Binder mutations at the DprA interface

The target was the bacterial DNA-protecting protein DprA.

Target sequence: MKPSVHTAPAGKGVALDLADERYPAWLRAIPSPPAVLYCDGLVEPRDRQAVAIVGARQATPHGLRTTETLARELSGAGFTIVSGLARGIDAAAHRAALDAGGRTIAVLGCGLDVTYPPEHARLREEIAGCGAVLTEFPAGTQPKPAHFPQRNRIISGLSLGVVVVEAAEDSGSLITARRALEQGREVFAVPGSIDAPLSRGPHGLIKQGAKLVEAVDDIVEELLPQLDMAGMPKRRSVLSKAEALPNLSPEERLLLDQMDREPLHLDDLTERSHLTSAGVAGILLGLELKDVVRQLPGQRYYRLK

Starting minibinder sequence: MRFRELTEEEEEFLILLAQLEELKELVEDTGADSLEELEEEFVEENPGFKSLEEVQEKWEEFKEEQQ

Co-folded model of the target and the binder:
Amino acid sequence: MKPSVHTAPAGKGVALDLADERYPAWLRAIPSPPAVLYCDGLVEPRDRQAVAIVGARQATPHGLRTTETLARELSGAGFTIVSGLARGIDAAAHRAALDAGGRTIAVLGCGLDVTYPPEHARLREEIAGCGAVLTEFPAGTQPKPAHFPQRNRIISGLSLGVVVVEAAEDSGSLITARRALEQGREVFAVPGSIDAPLSRGPHGLIKQGAKLVEAVDDIVEELLPQLDMAGMPKRRSVLSKAEALPNLSPEERLLLDQMDREPLHLDDLTERSHLTSAGVAGILLGLELKDVVRQLPGQRYYRLK
Amino acid sequence: MRFRELTEEEEEFLILLAQLEELKELVEDTGADSLEELEEEFVEENPGFKSLEEVQEKWEEFKEEQQ
């Protein structure tokens, strides 16, 4: 009996069919899941906490800066950033996640062995090393116009919600938003000036019920109840707090004892601990690196363990 | 939720417009010698249209109907 091994077509990654345990369960559940998912890198259980960020290819400098801020802060809050490796908003979201030390997932409109757009070869390599590059298209598949609206359902399907930063009225990013709605995912949109052409898409989404986003809190607050209901780890009171963190300093332990699953602002933690703000921030960084606490936007932190 | 459901025709049209945007980028990325091939493939896959200009014209008509 020879071993049963799912190997990728020549060149890269692995191929996962719907029965493979490594196929993301939450993607499997969308209306038309890809029958085979080709992966350079693998989706991990923590990636169910994912937010897609999409938008214009020729974004404004303001849109790019907004994307960088949102992606960085979402990454700091423990979310995986999902996008399509396109120019503009997509690339900015990926880069910001990587720069923040977070995970990011790119979904392609071509085979894993095809570099598109050509100038993103290095970015794609970095994403594969720190997250995953995914496609439903077999090796050798060239990018074609129809592939991109089709792949957008995977972007939304991997994510708890989709953030549209800048988009014209005819943008493929609006297709991603509609797929998110059909899949039961949240839709967020960043507003802009009433005269800005790339704000017309987001404004249209907001008028139709998408959540208006001015800051990352608008995203996290909307998604947090889903995390609590949809398979958050059991309460830490079942597990010893000390047991989860074998190498805590006395100062780390003291600060952690002031925290629970309810987020607290850095200023509140500083007041409770009788330390300086710089001291508290340093301790929180250490705790975050040990996966004991998680940062939320606005200098807020909550306890994981 | 206030997202308006689209008819099948409206959804197909919006998908076609998204493909047009991708086609424009692909033409720029693959160079001039592939422009005609990509446009021919697009028109063949979308038999209701004779040209990219016709797609753009219908988009403008659609927008005017929406006011």
């Amino acid at each position: 009996m020879k071993p049963s091994v799912h190997t990728a077509p020549a060149g890269k990654g692995v191929a996962l069919d719907l029965a493979d345990e490594r196929y993301p369960a939450w993607l499997r559940a969308i209306p038309s899941p890809p029958a085979v998912l080709y992966c350079d890198g693998l989706v991990e259980p923590r990636d169910r906490q994912a937010v897609a960020i999409v938008g214009a290819r020729q974004a404004t400098p303001h849109g790019l800066r907004t994307t960088e801020t949102l992606a960085r802060e979402l990454s700091g809050a423990g979310f995986t950033i999902v996008s399509g490796l396109a120019r503009g908003i997509d690339a900015a979201a990926h880069r910001a996640a990587l720069d923040a030390g977070g995970r990011t997932i790119a979904v392609l409109g071509c085979g894993l062995d095809v570099t598109y757009p050509p100038e993103h070869a290095r970015l794609r390599e970095e994403i594969a090393g720190c997250g995953a590059v995914l496609t439903e298209f077999p090796a050798g598949t060239q990018p074609k116009p129809a592939h991109f609206p089709q792949r957008n359902r995977i972007i939304s399907g991997l994510s708890l919600g989709v953030v549209v930063v800048e988009a014209a009225e005819d943008s493929g990013s609006l297709i991603t938003a509609r797929r998110a709605l059909e899949q039961g995912r949240e839709v967020f949109a960043v507003p802009g000036s009433i005269d800005a052409p790339l704000s017309r898409g987001p404004h249209g989404l907001i008028k139709q019920g998408a959540k208006l986003v001015e800051a990352v809190d608008d995203i996290v607050e909307e998604l947090l109840p889903q995390l609590d209901m949809a398979g958050m780890p059991k309460r830490r009171s079942v597990l010893s707090k000390a047991e989860a963190l074998p190498n805590l300093s006395p100062e780390e332990r003291l600060l952690l004892d002031q925290m629970d699953r309810e987020p607290l602002h850095l200023d509140d933690l500083t007041e409770r601990s009788h330390l300086t703000s710089a001291g508290v921030a340093g301790i929180l960084l250490g705790l975050e690196l040990k996966d004991v606490v998680r940062q939320l936007p606005g200098q807020r932190y909550y306890r994981l363990k | 939720m206030r997202f308006r459901e689209l008819t099948e025709e409206e959804e197909e049209f919006l998908i076609l417009l998204a493909q047009l945007e991708e086609l424009k980028e692909l033409v720029e990325d693959t160079g001039a010698d592939s422009l005609e091939e990509l446009e021919e493939e697009f028109v063949e896959e979308n038999p209701g249209f004779k040209s990219l200009e016709e797609v753009q014209e219908k988009w403008e008509e659609f927008k005017e109907e929406q006011q």

Every structure and every effect on binding described here was predicted by computation, not measured.

Round 1 combined Ala18Leu and Gln19Arg in the binder's first helix, and the modelled interface deteriorated. Ala18 had grazed target Pro149, Asp170, Gly172 and Ile175, while Gln19 had rested against target Pro145, Ala146 and Pro149. The variant could not be placed with confidence, so crowding by the larger side chains was only a possible cause. The starting design remained the incumbent.

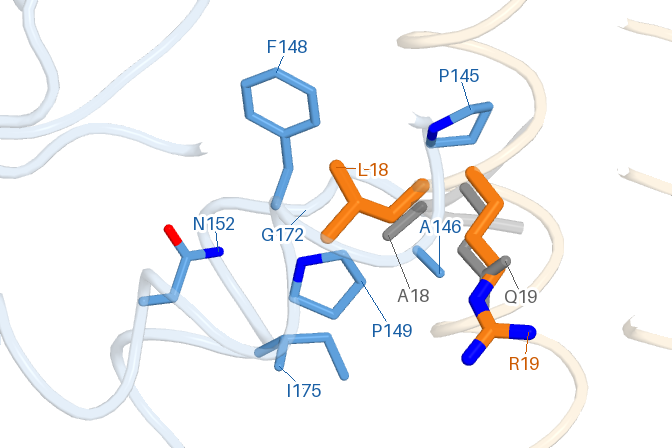
Ala18Leu and Gln19Arg, with old side chains gray, new ones orange and target residues, including Pro145, Pro149 and Ile175, blue. In every panel, a dashed line is a polar contact in that particular model; the text follows the consensus of the predictions, so the two can differ.

In round 2, Phe3Leu and Glu22Asp left the modelled interface about the same, and neither was kept. In the binder's opening loop, leucine covered the same nonpolar patch as phenylalanine, formed by target Leu181, Val187 and Leu205. In the first helix, the shorter Asp22 retained the salt bridge to target Arg57 and the packing against Pro145 and Phe148.

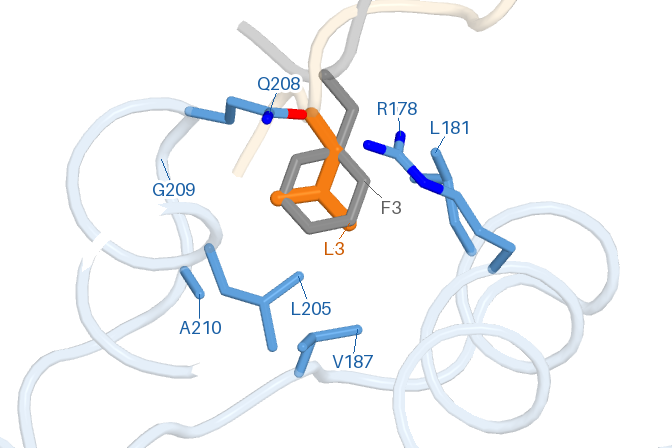
Phe3Leu beside target Leu181, Val187, Leu205 and Gln208.

Round 3 brought Ala18Glu and Leu23Ile, and the modelled interface improved. Where alanine had hardly reached the target, Glu18 lay against its Pro149 and Gly172 and hydrogen-bonded to its Asn152. Ile23 simply took over leucine's contact with target Pro145. Elsewhere, binder Leu14 gained packing against target Leu174 and Ile175, although binder Glu25 lost its salt bridge to target Arg57. The new hydrogen bond made Glu18 the likelier contributor, but the mutations were not tested apart. Both passed into the new incumbent.

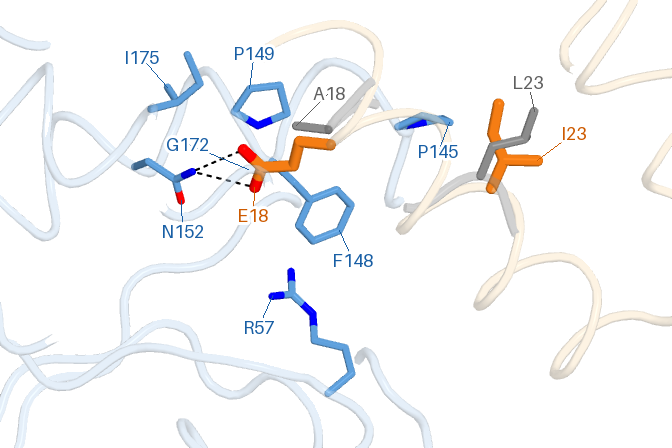
Ala18Glu and Leu23Ile with target Pro145, Pro149, Asn152 and Gly172.

Glu5Asp and Glu41Asp followed in round 4, with no appreciable change in the modelled interface. In the opening loop, Asp5 turned a faint contact with target Arg178 into a salt bridge, while binder Phe3 lost its backbone hydrogen bond to target Gln208. In the second helix, Asp41 gave up a marginal contact with target Lys144. Gains and losses may have cancelled, and the incumbent stayed.

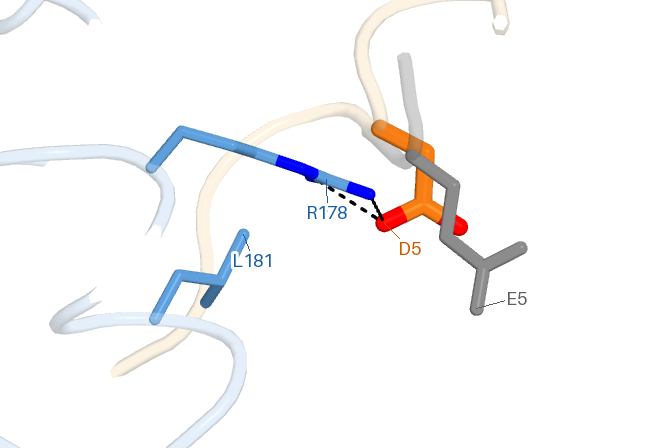
Glu5Asp near target Arg178 and Leu181.

Round 5 tried Phe3Trp with Glu5Lys, and the modelled interface held level. Tryptophan occupied the patch around target Leu181 and Val187 without the backbone hydrogen bond to Gln208, and Lys5 lost the light contact with target Arg178. The loop appeared tolerant of changes in both size and charge. Neither mutation was adopted.

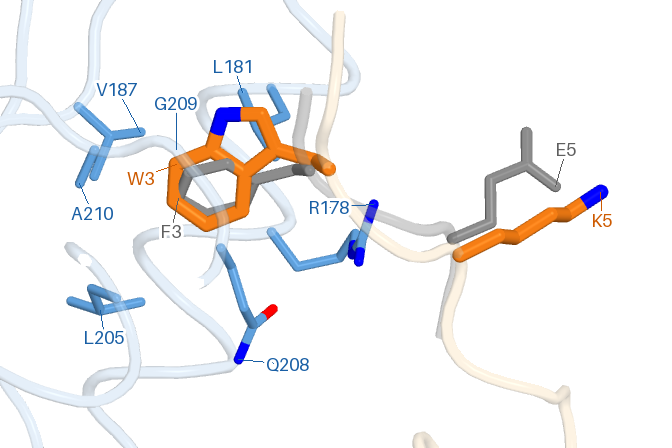
Phe3Trp and Glu5Lys with target Arg178, Leu181, Val187 and Gln208.

With Leu14Glu and Asp29Glu in round 6, the modelled interface deteriorated sharply, and both were discarded. Leu14 had sat against target Leu174 and Ile175, and Asp29, further along the first helix, had made a salt bridge to target Arg87 and a hydrogen bond to Tyr116. No reliable placement emerged for the variant. Putting a charge against two nonpolar side chains was plausibly costly, but the longer acid at position 29 could also have disturbed its polar pairings.

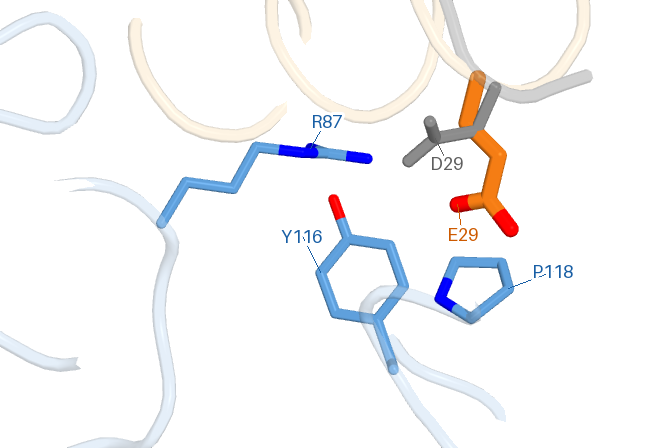
Asp29Glu beside target Arg87, Tyr116 and Pro118.

Round 7 paired Arg4Lys with Glu22Ile, which improved the modelled interface. Ile22 gave up the salt bridge to target Arg57 but still packed against Pro145 and Phe148, whose rings suit a hydrocarbon side chain. Target Arg57 instead paired with binder Glu18 and Glu21, and Glu18 also reached target Phe148. In the loop, Lys4 rested on target Gln208, whereas arginine had only brushed Arg178. Position 22 apparently needed no charge when nearby acids could supply it, though either mutation could have produced the gain. This design became the incumbent.

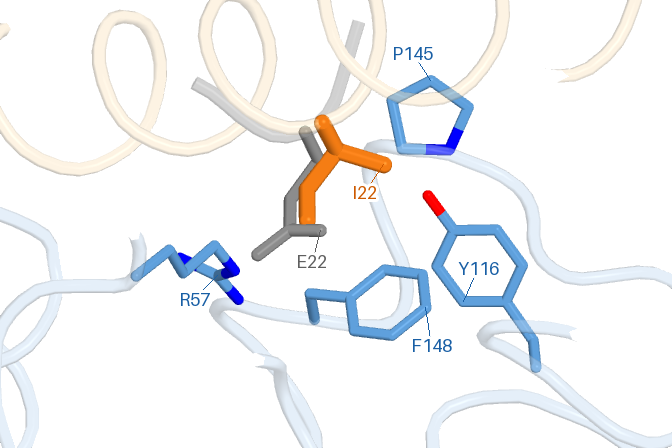
Glu22Ile among target Arg57, Tyr116, Pro145 and Phe148.

Round 8 introduced Glu11Arg and Glu18Ile, and the modelled interface deteriorated greatly. Glu11, early in the first helix, had formed salt bridges with target Arg178 and Arg179, so an arginine there would probably have been repelled. Isoleucine at position 18 could offer neither the salt bridge to target Arg57 nor the hydrogen bond to Asn152. Both explanations remained inferences, because the variant had no dependable pose. The incumbent was retained.

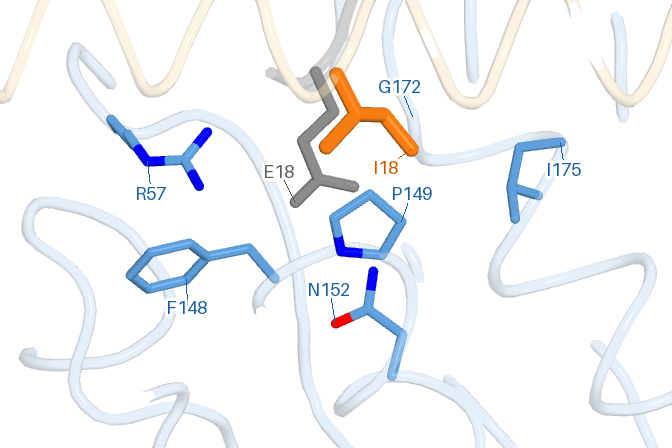
Glu18Ile with target Arg57, Phe148, Pro149 and Asn152.

Glu25Ile and Leu38Ile, in round 9, caused a large deterioration of the modelled interface and were dropped. In the incumbent, Glu25 formed salt bridges with target Arg57 and Arg87 and a hydrogen bond with Tyr116, whereas Ile25 merely leaned on Arg57. Binder Lys63 also lost its salt bridge to target Glu169. Position 38, in the second helix, had no stable target contact before or after. The lost polar contacts may have mattered, but so may isoleucine's branching near the backbone, which suits a helix less well than either residue it replaced.

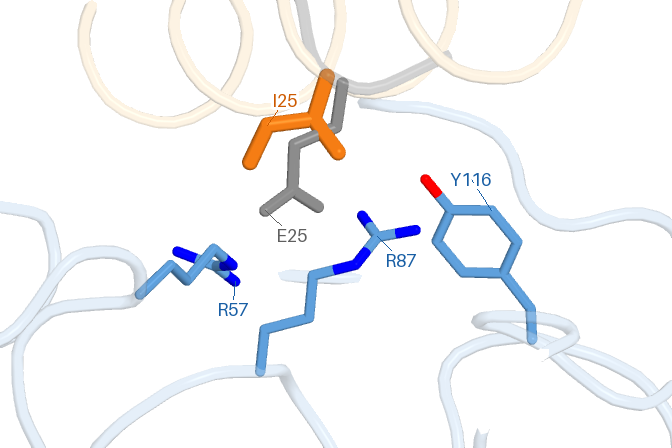
Glu25Ile beside target Arg57, Arg87 and Tyr116.

In round 10 the mutations were Glu18Gly and Glu25Arg, and the modelled interface deteriorated severely. Glycine removed the side chain that had engaged target Arg57 and Asn152, and may have loosened the helix. Arg25 put a positive charge where an acid had faced target Arg57 and Arg87. The variant's position on the target was too uncertain to check either idea, and the incumbent stood.

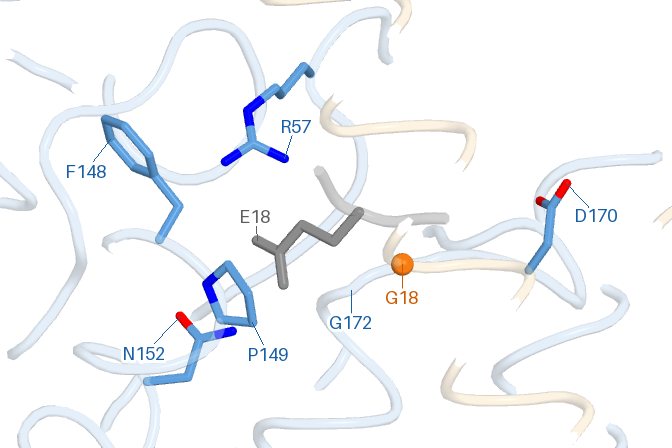
Glu18Gly, laid onto the earlier design's pose, with target Arg57, Pro149, Asn152 and Gly172.

Round 11 tested Leu17Met and Glu25Asp, leaving the modelled interface essentially unchanged. Methionine lay against target Asp170 as leucine had. The shorter Asp25 only skimmed target Arg57, Arg87 and Tyr116, which suggested that Glu25's polar contacts were dispensable and that their loss alone did not explain round 9. Neither mutation was carried forward.

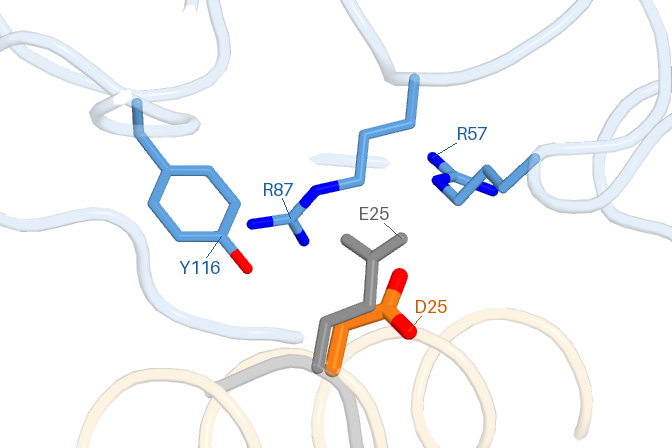
Glu25Asp near target Arg57, Arg87 and Tyr116.

After Arg2Tyr and Glu11Gln in round 12, the modelled interface was much as before, and the incumbent stayed. Binder position 2 remained at the fringe, near target Gln208. Gln11 exchanged the salt bridges for a hydrogen bond to target Arg179 and packing against Ile175 and Arg178. It also removed a negative charge from beside target Glu182, which may have helped a neutral amide match the acid.

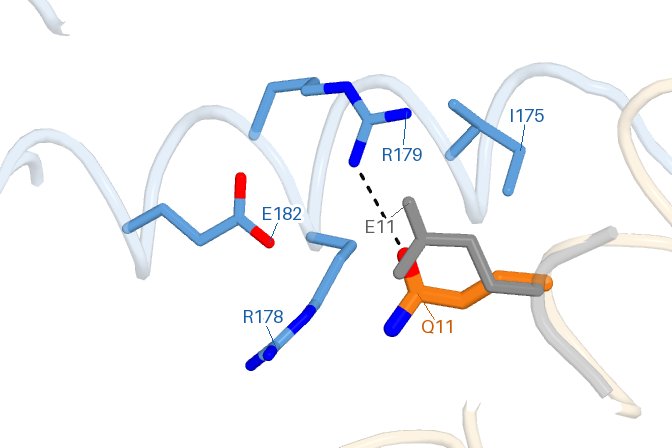
Glu11Gln with target Ile175, Arg178, Arg179 and Glu182.

Round 13 made Glu18Met and Glu25Met, and the modelled interface deteriorated. Met18 packed against target Phe148, Pro149, Gly172 and Ile175 but lacked glutamate's bonds to Arg57 and Asn152. Met25 replaced its predecessor's polar contacts with packing against target Arg57, and binder Lys63 again lost its pairing with target Glu169. Given round 11, position 18 seemed the likelier source of the loss. Both mutations were set aside.

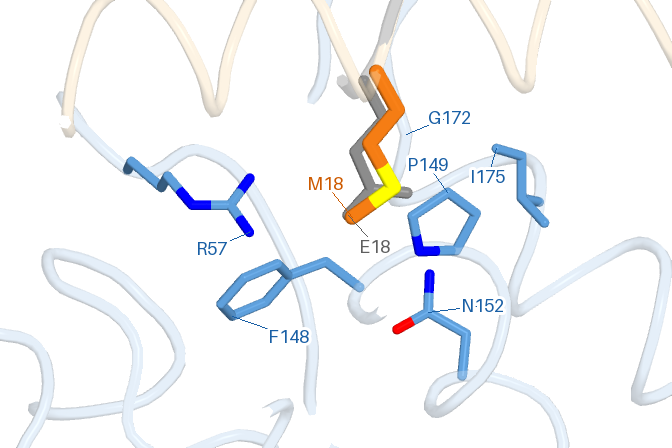
Glu18Met among target Arg57, Phe148, Pro149, Asn152 and Ile175.

Round 14 combined Phe3Tyr with Glu25Trp, and the modelled interface improved. Tyr3 made no lasting contact, leaving the patch around target Leu181 and Val187 that phenylalanine had covered. Trp25 traded glutamate's polar bonds for packing against target Gln58 and Arg87, while binder Leu26 and Asp29 regained packing against target Pro143 and Tyr116, respectively. A broad aromatic ring can lie favorably along arginine and glutamine side chains, which could explain the gain, although Trp25 was never tested alone. Both mutations were kept.

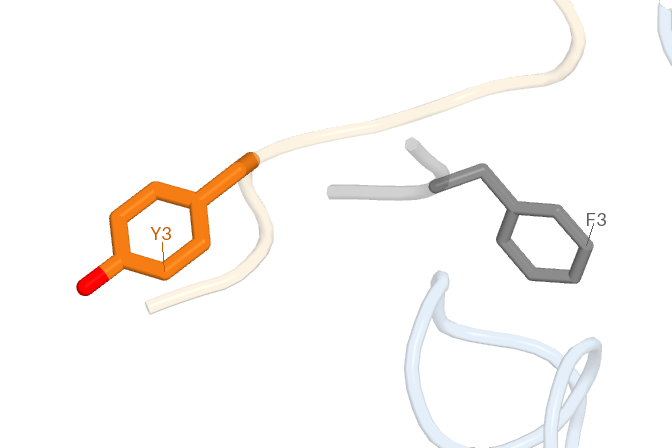
Phe3Tyr, with the old binder laid onto the new pose and no target residue near enough to draw.

The round 14 design was the best overall, carrying Phe3Tyr, Arg4Lys, Ala18Glu, Glu22Ile, Leu23Ile and Glu25Trp. Its modelled interface was confidently placed and greatly improved over the start.

Final sequence: MRYKELTEEEEEFLILLEQLEIIKWLVEDTGADSLEELEEEFVEENPGFKSLEEVQEKWEEFKEEQQ

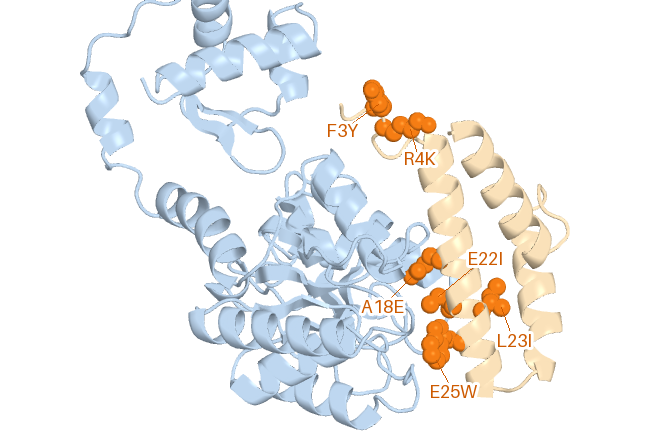
The final complex, with the target pale blue, the binder pale orange and side chains that differ from the start as orange spheres.

The predictions favored an interface carried by the binder's first helix, though paired mutations left each individual preference an inference. The clearest was for glutamate at position 18, within reach of target Arg57 and Asn152, even though the Asn152 hydrogen bond was absent from the final model. Around it, the better designs had nonpolar side chains: Leu14 against target Leu174 and Ile175, and Ile22, Ile23 and Leu26 around target Pro145. Binder position 11 accepted glutamate or glutamine facing target Arg178 and Arg179, and binder Glu21 and Asp29 supplied acids for target Arg57 and Arg87. Position 25 fared best as tryptophan and also accepted either acid, while packing by position 3 appeared optional.

The predictions disfavored designs with arginine at binder positions 11, 19 or 25, an acid at 14, glycine or a bulky nonpolar residue at 18, or isoleucine at both 25 and 38.